# Mutating a minibinder against a MoaD/ThiS family protein

The target is a MoaD/ThiS family protein from a Syntrophomonadaceae bacterium, and the binder has 89 residues.

Target sequence: MKVKVYAPPFLNGDAIDEMGNLEVPTGATLRDVYKKLQVPLLLRPVLLCSVNYEKSRLDRVLQEGDVISFFFPITGG

Starting binder: MSLEEKYKIIVKEFEAASKITIFTVINAPLEYVDDIIDNFLDTEDELIDIMENEGFSQDNINDMRYRYSKMHTVLLSIKKMKEILHALQ

Predicted complex (target, then binder):
Amino acid sequence: MKVKVYAPPFLNGDAIDEMGNLEVPTGATLRDVYKKLQVPLLLRPVLLCSVNYEKSRLDRVLQEGDVISFFFPITGG
Amino acid sequence: MSLEEKYKIIVKEFEAASKITIFTVINAPLEYVDDIIDNFLDTEDELIDIMENEGFSQDNINDMRYRYSKMHTVLLSIKKMKEILHALQ
Repeated sequence: MKVKVYAPPFLNGDAIDEMGNLEVPTGATLRDVYKKLQVPLLLRPVLLCSVNYEKSRLDRVLQEGDVISFFFPITGG
Repeated sequence: MSLEEKYKIIVKEFEAASKITIFTVINAPLEYVDDIIDNFLDTEDELIDIMENEGFSQDNINDMRYRYSKMHTVLLSIKKMKEILHALQ
């Protein structure tokens, strides 16, 4: 299934296609997206994520067409 | 490089991640604190699985789980302090 991902430039953009989509297995969680994008262990605590504009936990099960946005919780102070 | 030398590197990286996580919990809005803590603790099983598959000793595995347990306590203590300070506003 495909999800739309807005990620910082330093994440693995090869996994995200030119339309901004990431392919994941059906039943994948937000955690699987972090793994697919190879988010460094050091960055997981500071790189939060929303799904469809709601902050979400890593065990959230994703659906086709979900919009995933990464953000830093202390950006802009 | 020996597994013991590799474990010392893992500990150094864990300590760096811990310092950054503490800084982030202290400075983030209260509404994100649980998400930060969850993202930190979520790495434990993945790291332990990697260490088991690579043959690290049970002593190293137990030490890493203890380090995660200590960090959980520290982060919850900071969360509690932030909750008290928020309630005073």

The starting design rests on two helices. The first touches the target's L42, P45, V46, P73 and I74. On the second, binder Y32 and I36 meet a patch around target L48 and P73, while D35, D38, D42 and E46 form salt bridges with target lysine and arginine side chains.

All structures and outcomes here are computed, and only experiments could confirm them. Each trial mutates the best binder so far, called the incumbent, and is compared with it.

## P29R, I36N and T43Q

Do P29R, I36N and T43Q together enhance binding? No, predicted binding falls sharply, and the starting design remains the incumbent.

Binder I36 originally lies against target P45, L48 and P73, T43 touches L41 and R44, and loop residue P29 grazes P73. The variant has no reliable pose. Polar asparagine may suit that nonpolar patch poorly, but this trial cannot separate the mutations.

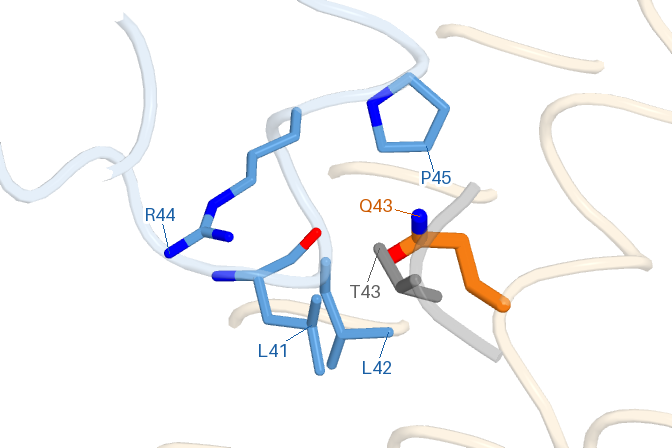
T43Q near target L41, R44 and P45, with the old side chain gray, the new one orange and target residues blue. Dashes in these pictures mark polar contacts in a single prediction; some don't hold up in repeat predictions, and the text doesn't count them.

## I36L

Does I36L push affinity up or down? Down, in the prediction, so it is dropped.

Leucine keeps target L48 and P73 but misses P45, and binder N39 loses its hydrogen bond to the target's R44 backbone. Since leucine and isoleucine are similarly hydrophobic, shape probably matters here.

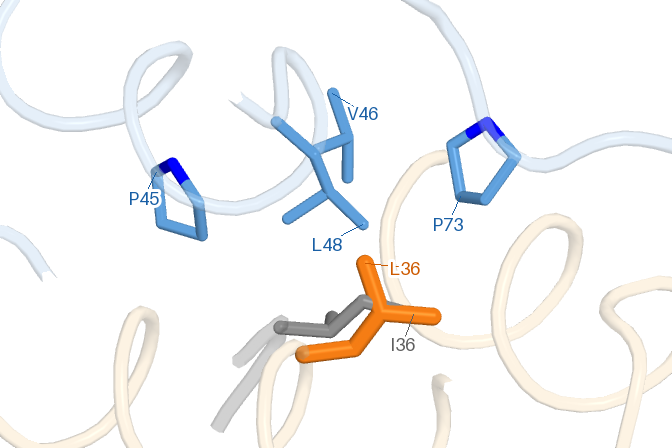
I36L beside target P45, L48 and P73.

## N39K

Is N39K enhancing, neutral or detrimental? It is predicted to be about neutral, and the incumbent stays.

In place of asparagine's hydrogen bond to the target's R44 backbone, lysine lies along R44, P45 and L48, still touching L58. Binder D35 loses its salt bridge to target K55, so gains and losses may cancel.

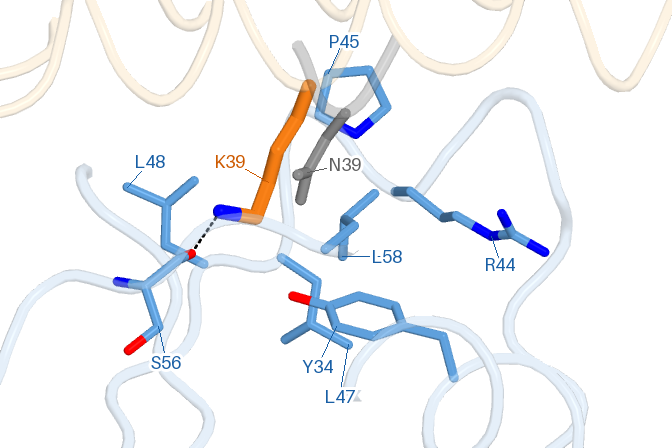
N39K among target R44, P45, L48 and L58.

## T24Y, T43Y and E46Y

Do T24Y, T43Y and E46Y improve binding? No, modelled binding is essentially unaltered, and none is kept.

Binder Y24 adds target F72 and I74 to threonine's contacts, while Y43 retains L41 and R44. Y46 gives up the salt bridge to target R44 and leans on K35. Extra packing may offset the lost charge pair.

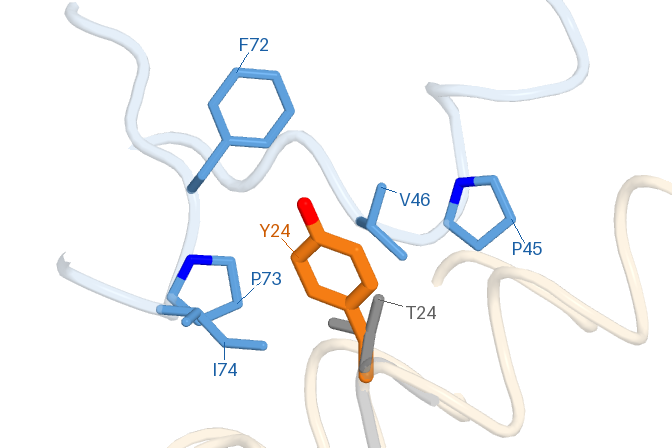
T24Y near target V46, F72, P73 and I74.

## E13P, T24Q and D38W

Which way do E13P, T24Q and D38W move affinity? Predicted affinity drops steeply, and all are discarded.

Binder P13 moves closer to target L42, and Q24 gains a hydrogen bond to the V46 backbone. W38 trades the salt bridge with target R57 for packing against R57 and D59. That trade, or proline disrupting the first helix, could outweigh the gains.

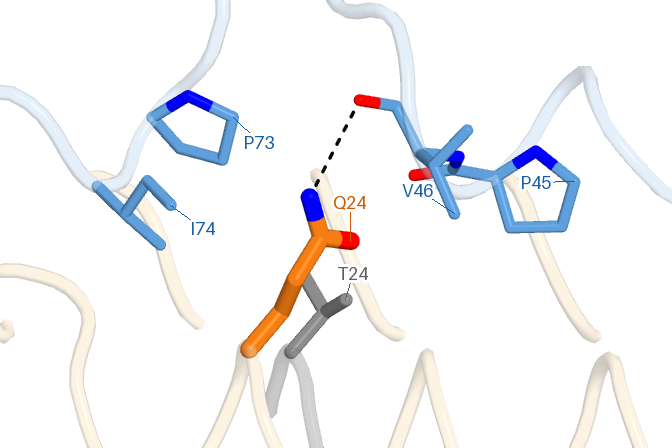
T24Q beside target V46, P73 and I74.

## I20L, Y32Q and D35N

How should I20L, Y32Q and D35N be classed? Together they are computed to be detrimental, so the incumbent stands.

Binder L20 touches target V46 as isoleucine does. Q32 keeps tyrosine's contacts with target L48, F71 and P73 but loses K55, and neutral N35 cannot form aspartate's salt bridge to that lysine. A looser hold on K55 is a plausible cause.

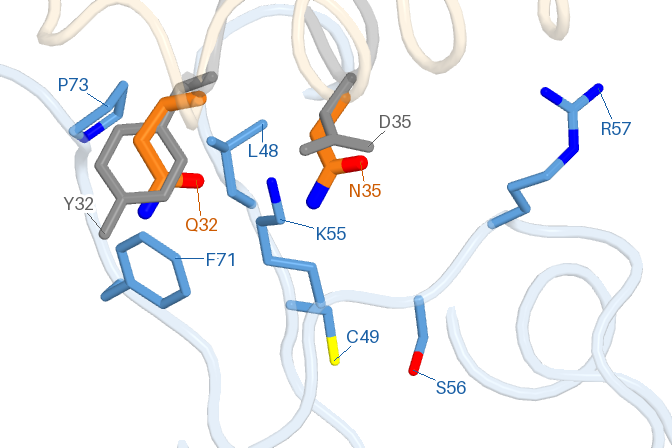
Y32Q and D35N near target L48, K55, F71 and P73.

## I36K

Does I36K strengthen binding? No, it greatly weakens predicted binding and is set aside.

No dependable pose emerges. Lysine would put a charge where isoleucine meets the target's nonpolar P45, L48 and P73, and burying an unpaired charge is usually costly.

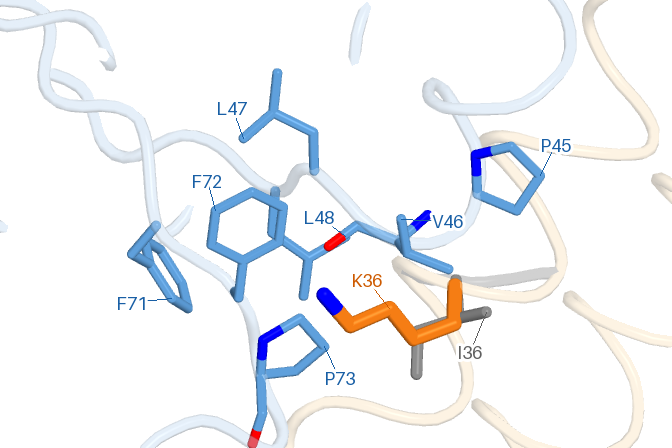
I36K, laid onto the earlier design's pose, near target P45, L48 and P73.

## Y32F

Does Y32F raise or lower affinity? Neither, the prediction suggests, so tyrosine stays.

Phenylalanine touches the same target residues: L48, K55, F71 and P73. The hydroxyl of binder Y32 therefore appears dispensable.

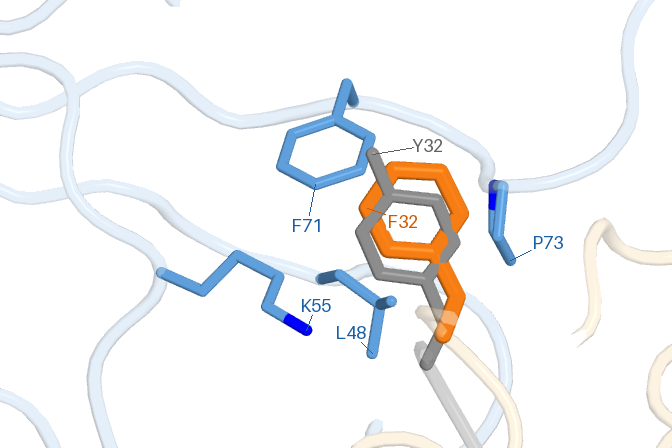
Y32F against target L48, K55, F71 and P73.

## I20L, Y32E and D42E

Are I20L, Y32E and D42E enhancing, neutral or detrimental? They are strongly detrimental in the model and are not kept.

The binder cannot be placed with confidence. Y32E puts a charge where a ring meets target L48 and F71, D42E lengthens the partner of R31 and R44, and I20L reshapes the contact with V46. Their separate effects are unknown.

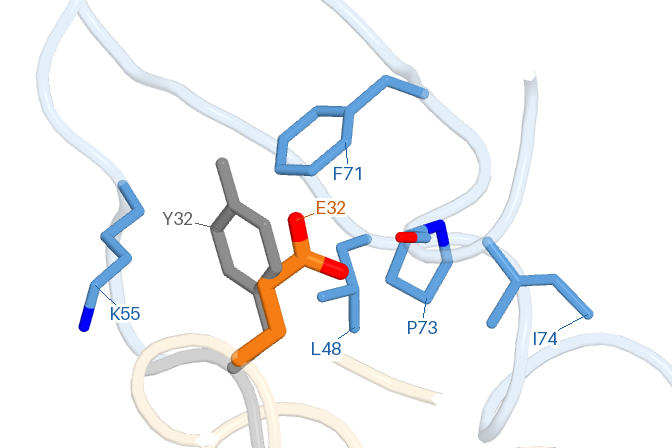
Y32E, laid onto the earlier design's pose, near target L48, K55, F71 and P73.

## A16L, Y32D and T43S

Do A16L, Y32D and T43S enhance binding? No, they reduce predicted binding, leaving the incumbent in place.

Binder L16 newly reaches target L42. D32 forms a salt bridge with K55 but loses F71, and the smaller S43 only brushes target L41 and R44. The new contacts apparently do not repay the lost packing.

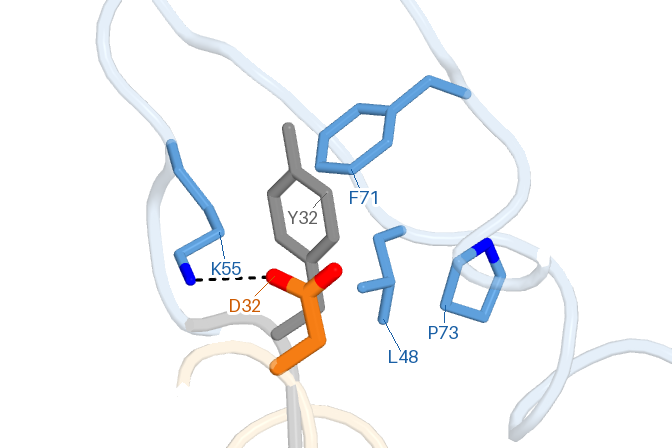
Y32D beside target L48, K55, F71 and P73.

## Y32A

Does Y32A send affinity up or down? Computed affinity goes down, and the mutation is dropped.

Alanine loses target F71 and scarcely reaches L48, K55 and P73. Taken with the neutral Y32F result, this suggests that the ring supplies the useful contact.

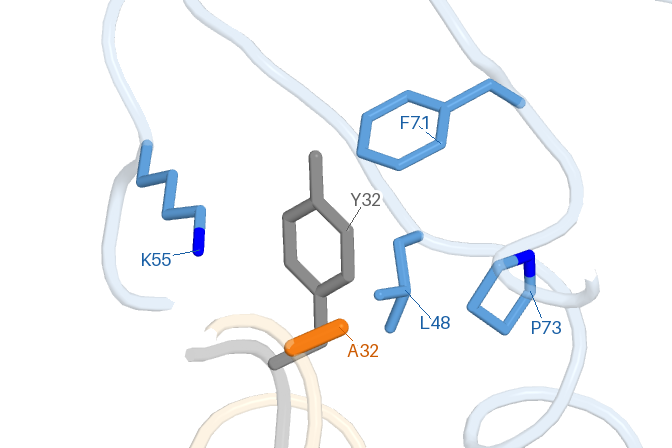
Y32A facing target L48, K55, F71 and P73.

## E46Q

What class does E46Q fall into? Detrimental, by prediction, so glutamate stays.

On the binder's second helix, the salt bridge to target R44 becomes a hydrogen bond. Glutamine is nearly the same size, which points to the lost charge. The earlier neutral variant containing E46Y may have compensated through added packing.

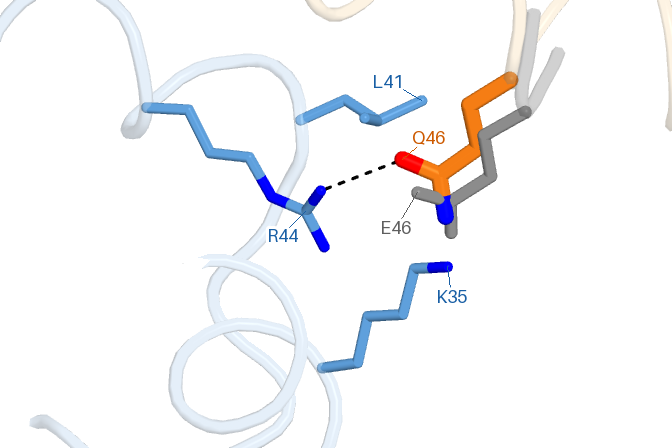
E46Q near target K35, L41 and R44.

## A16Y, T24L and E46P

Do A16Y, T24L and E46P improve binding? No, modelled binding is far weaker, and none carries forward.

The pose becomes uncertain. Binder position 16 grows from an alanine with no lasting contact, and position 24 changes beside target V46 and P73. E46P removes the salt bridge to R44 and may distort the second helix, though no single cause is established.

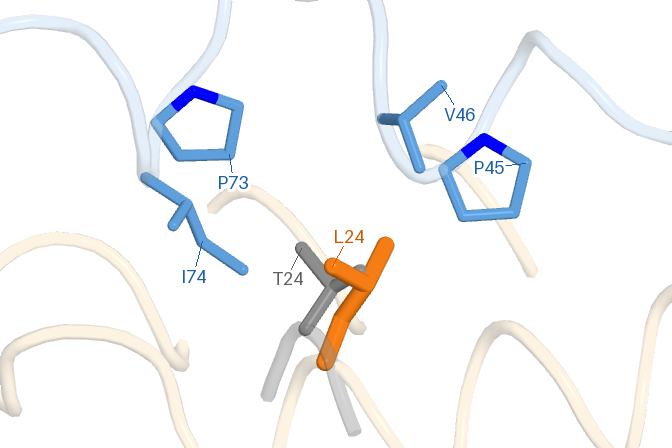
T24L near target P45, V46, P73 and I74.

## T21I

Does T21I push affinity up or down? Up, in the prediction, and this variant becomes the incumbent.

On the binder's first helix, threonine touches target P45, while isoleucine also reaches V46. Binder F14 now meets target L42, although N39 and T43 lose their contacts with R44. Replacing a hydroxyl with hydrocarbon probably suits this nonpolar surface.

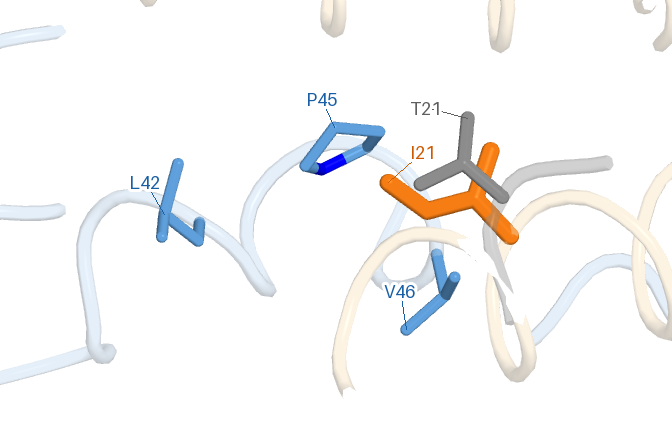
T21I beside target L42, P45 and V46.

## M1P, I26M and N39Y

Are M1P, I26M and N39Y enhancing, neutral or detrimental? They are predicted to be strongly enhancing, and all join T21I in the new incumbent.

Binder positions 1 and 26 make no lasting target contact before or after. The incumbent's N39 touches target P45 and L58. Tyrosine adds Y34, R44, L48 and R57 and hydrogen bonds to the backbone of C49 and S56. It is the likeliest contributor, though this trial alone cannot show that.

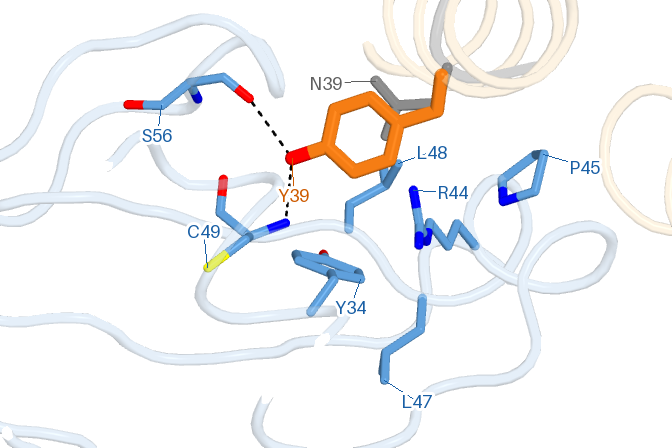
N39Y among target Y34, R44, P45, L48, C49 and S56.

## Y39N

Does Y39N enhance binding? No, predicted binding falls sharply, so tyrosine is retained.

Asparagine touches only target P45 and L58, losing the wider packing and the backbone hydrogen bonds. Because binder P1 and M26 remain, this reversal isolates Y39 as a major contributor. Its ring seems to fill the site while its hydroxyl anchors it, a pairing that neither asparagine nor lysine offers.

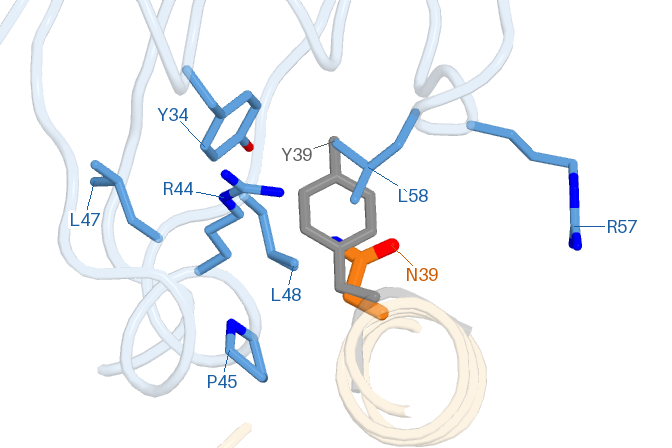
Y39N near target Y34, R44, P45, L48 and L58.

## A28I, D42N and E46Q

Which way do A28I, D42N and E46Q shift affinity? Far down, as computed, and the incumbent holds.

No trustworthy pose is found. D42N removes the charge paired with target R31, and E46Q removes the one paired with K35 and R44. A28I adds bulk to a binder loop against target P73. Lost salt bridges fit the earlier E46Q result, but crowding may also contribute.

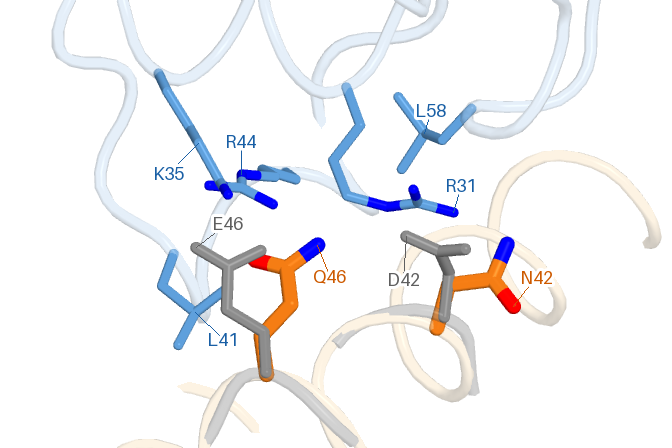
E46Q and D42N, laid onto the earlier design's pose, near target R31, K35 and R44.

## What this target wants from a binder

The best design carries M1P, T21I, I26M and N39Y. It is predicted to bind far better than the start, with a confidently modelled interface.

Final binder: PSLEEKYKIIVKEFEAASKIIIFTVMNAPLEYVDDIIDYFLDTEDELIDIMENEGFSQDNINDMRYRYSKMHTVLLSIKKMKEILHALQ

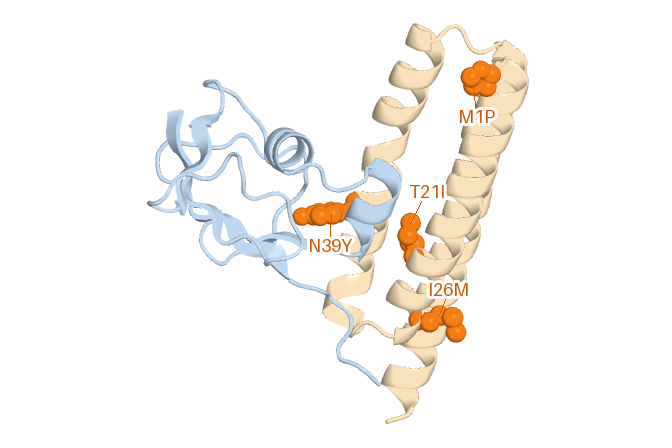
The final complex, with the target pale blue, the binder pale orange and side chains that differ from the start as orange spheres.

The predictions favor tyrosine at binder position 39, packing among target Y34, R44, P45, L48 and L58 and hydrogen bonding to the backbone of C49 and S56. They favor isoleucine at 21 and 36, by target P45, and an aromatic ring at 32, where tyrosine and phenylalanine serve about equally.

Around this core, they favor glutamate at binder position 46, facing target K35 and R44. Aspartates at 35, 38 and 42 pair with target K55, R57 and R31 and look worth keeping, though they are mutated only in combinations.

The predictions disfavor lysine or even leucine at binder position 36, removing the ring at 32, and swapping the acid at 46 for its amide. Prolines within the helices also look risky, although neither is tested alone.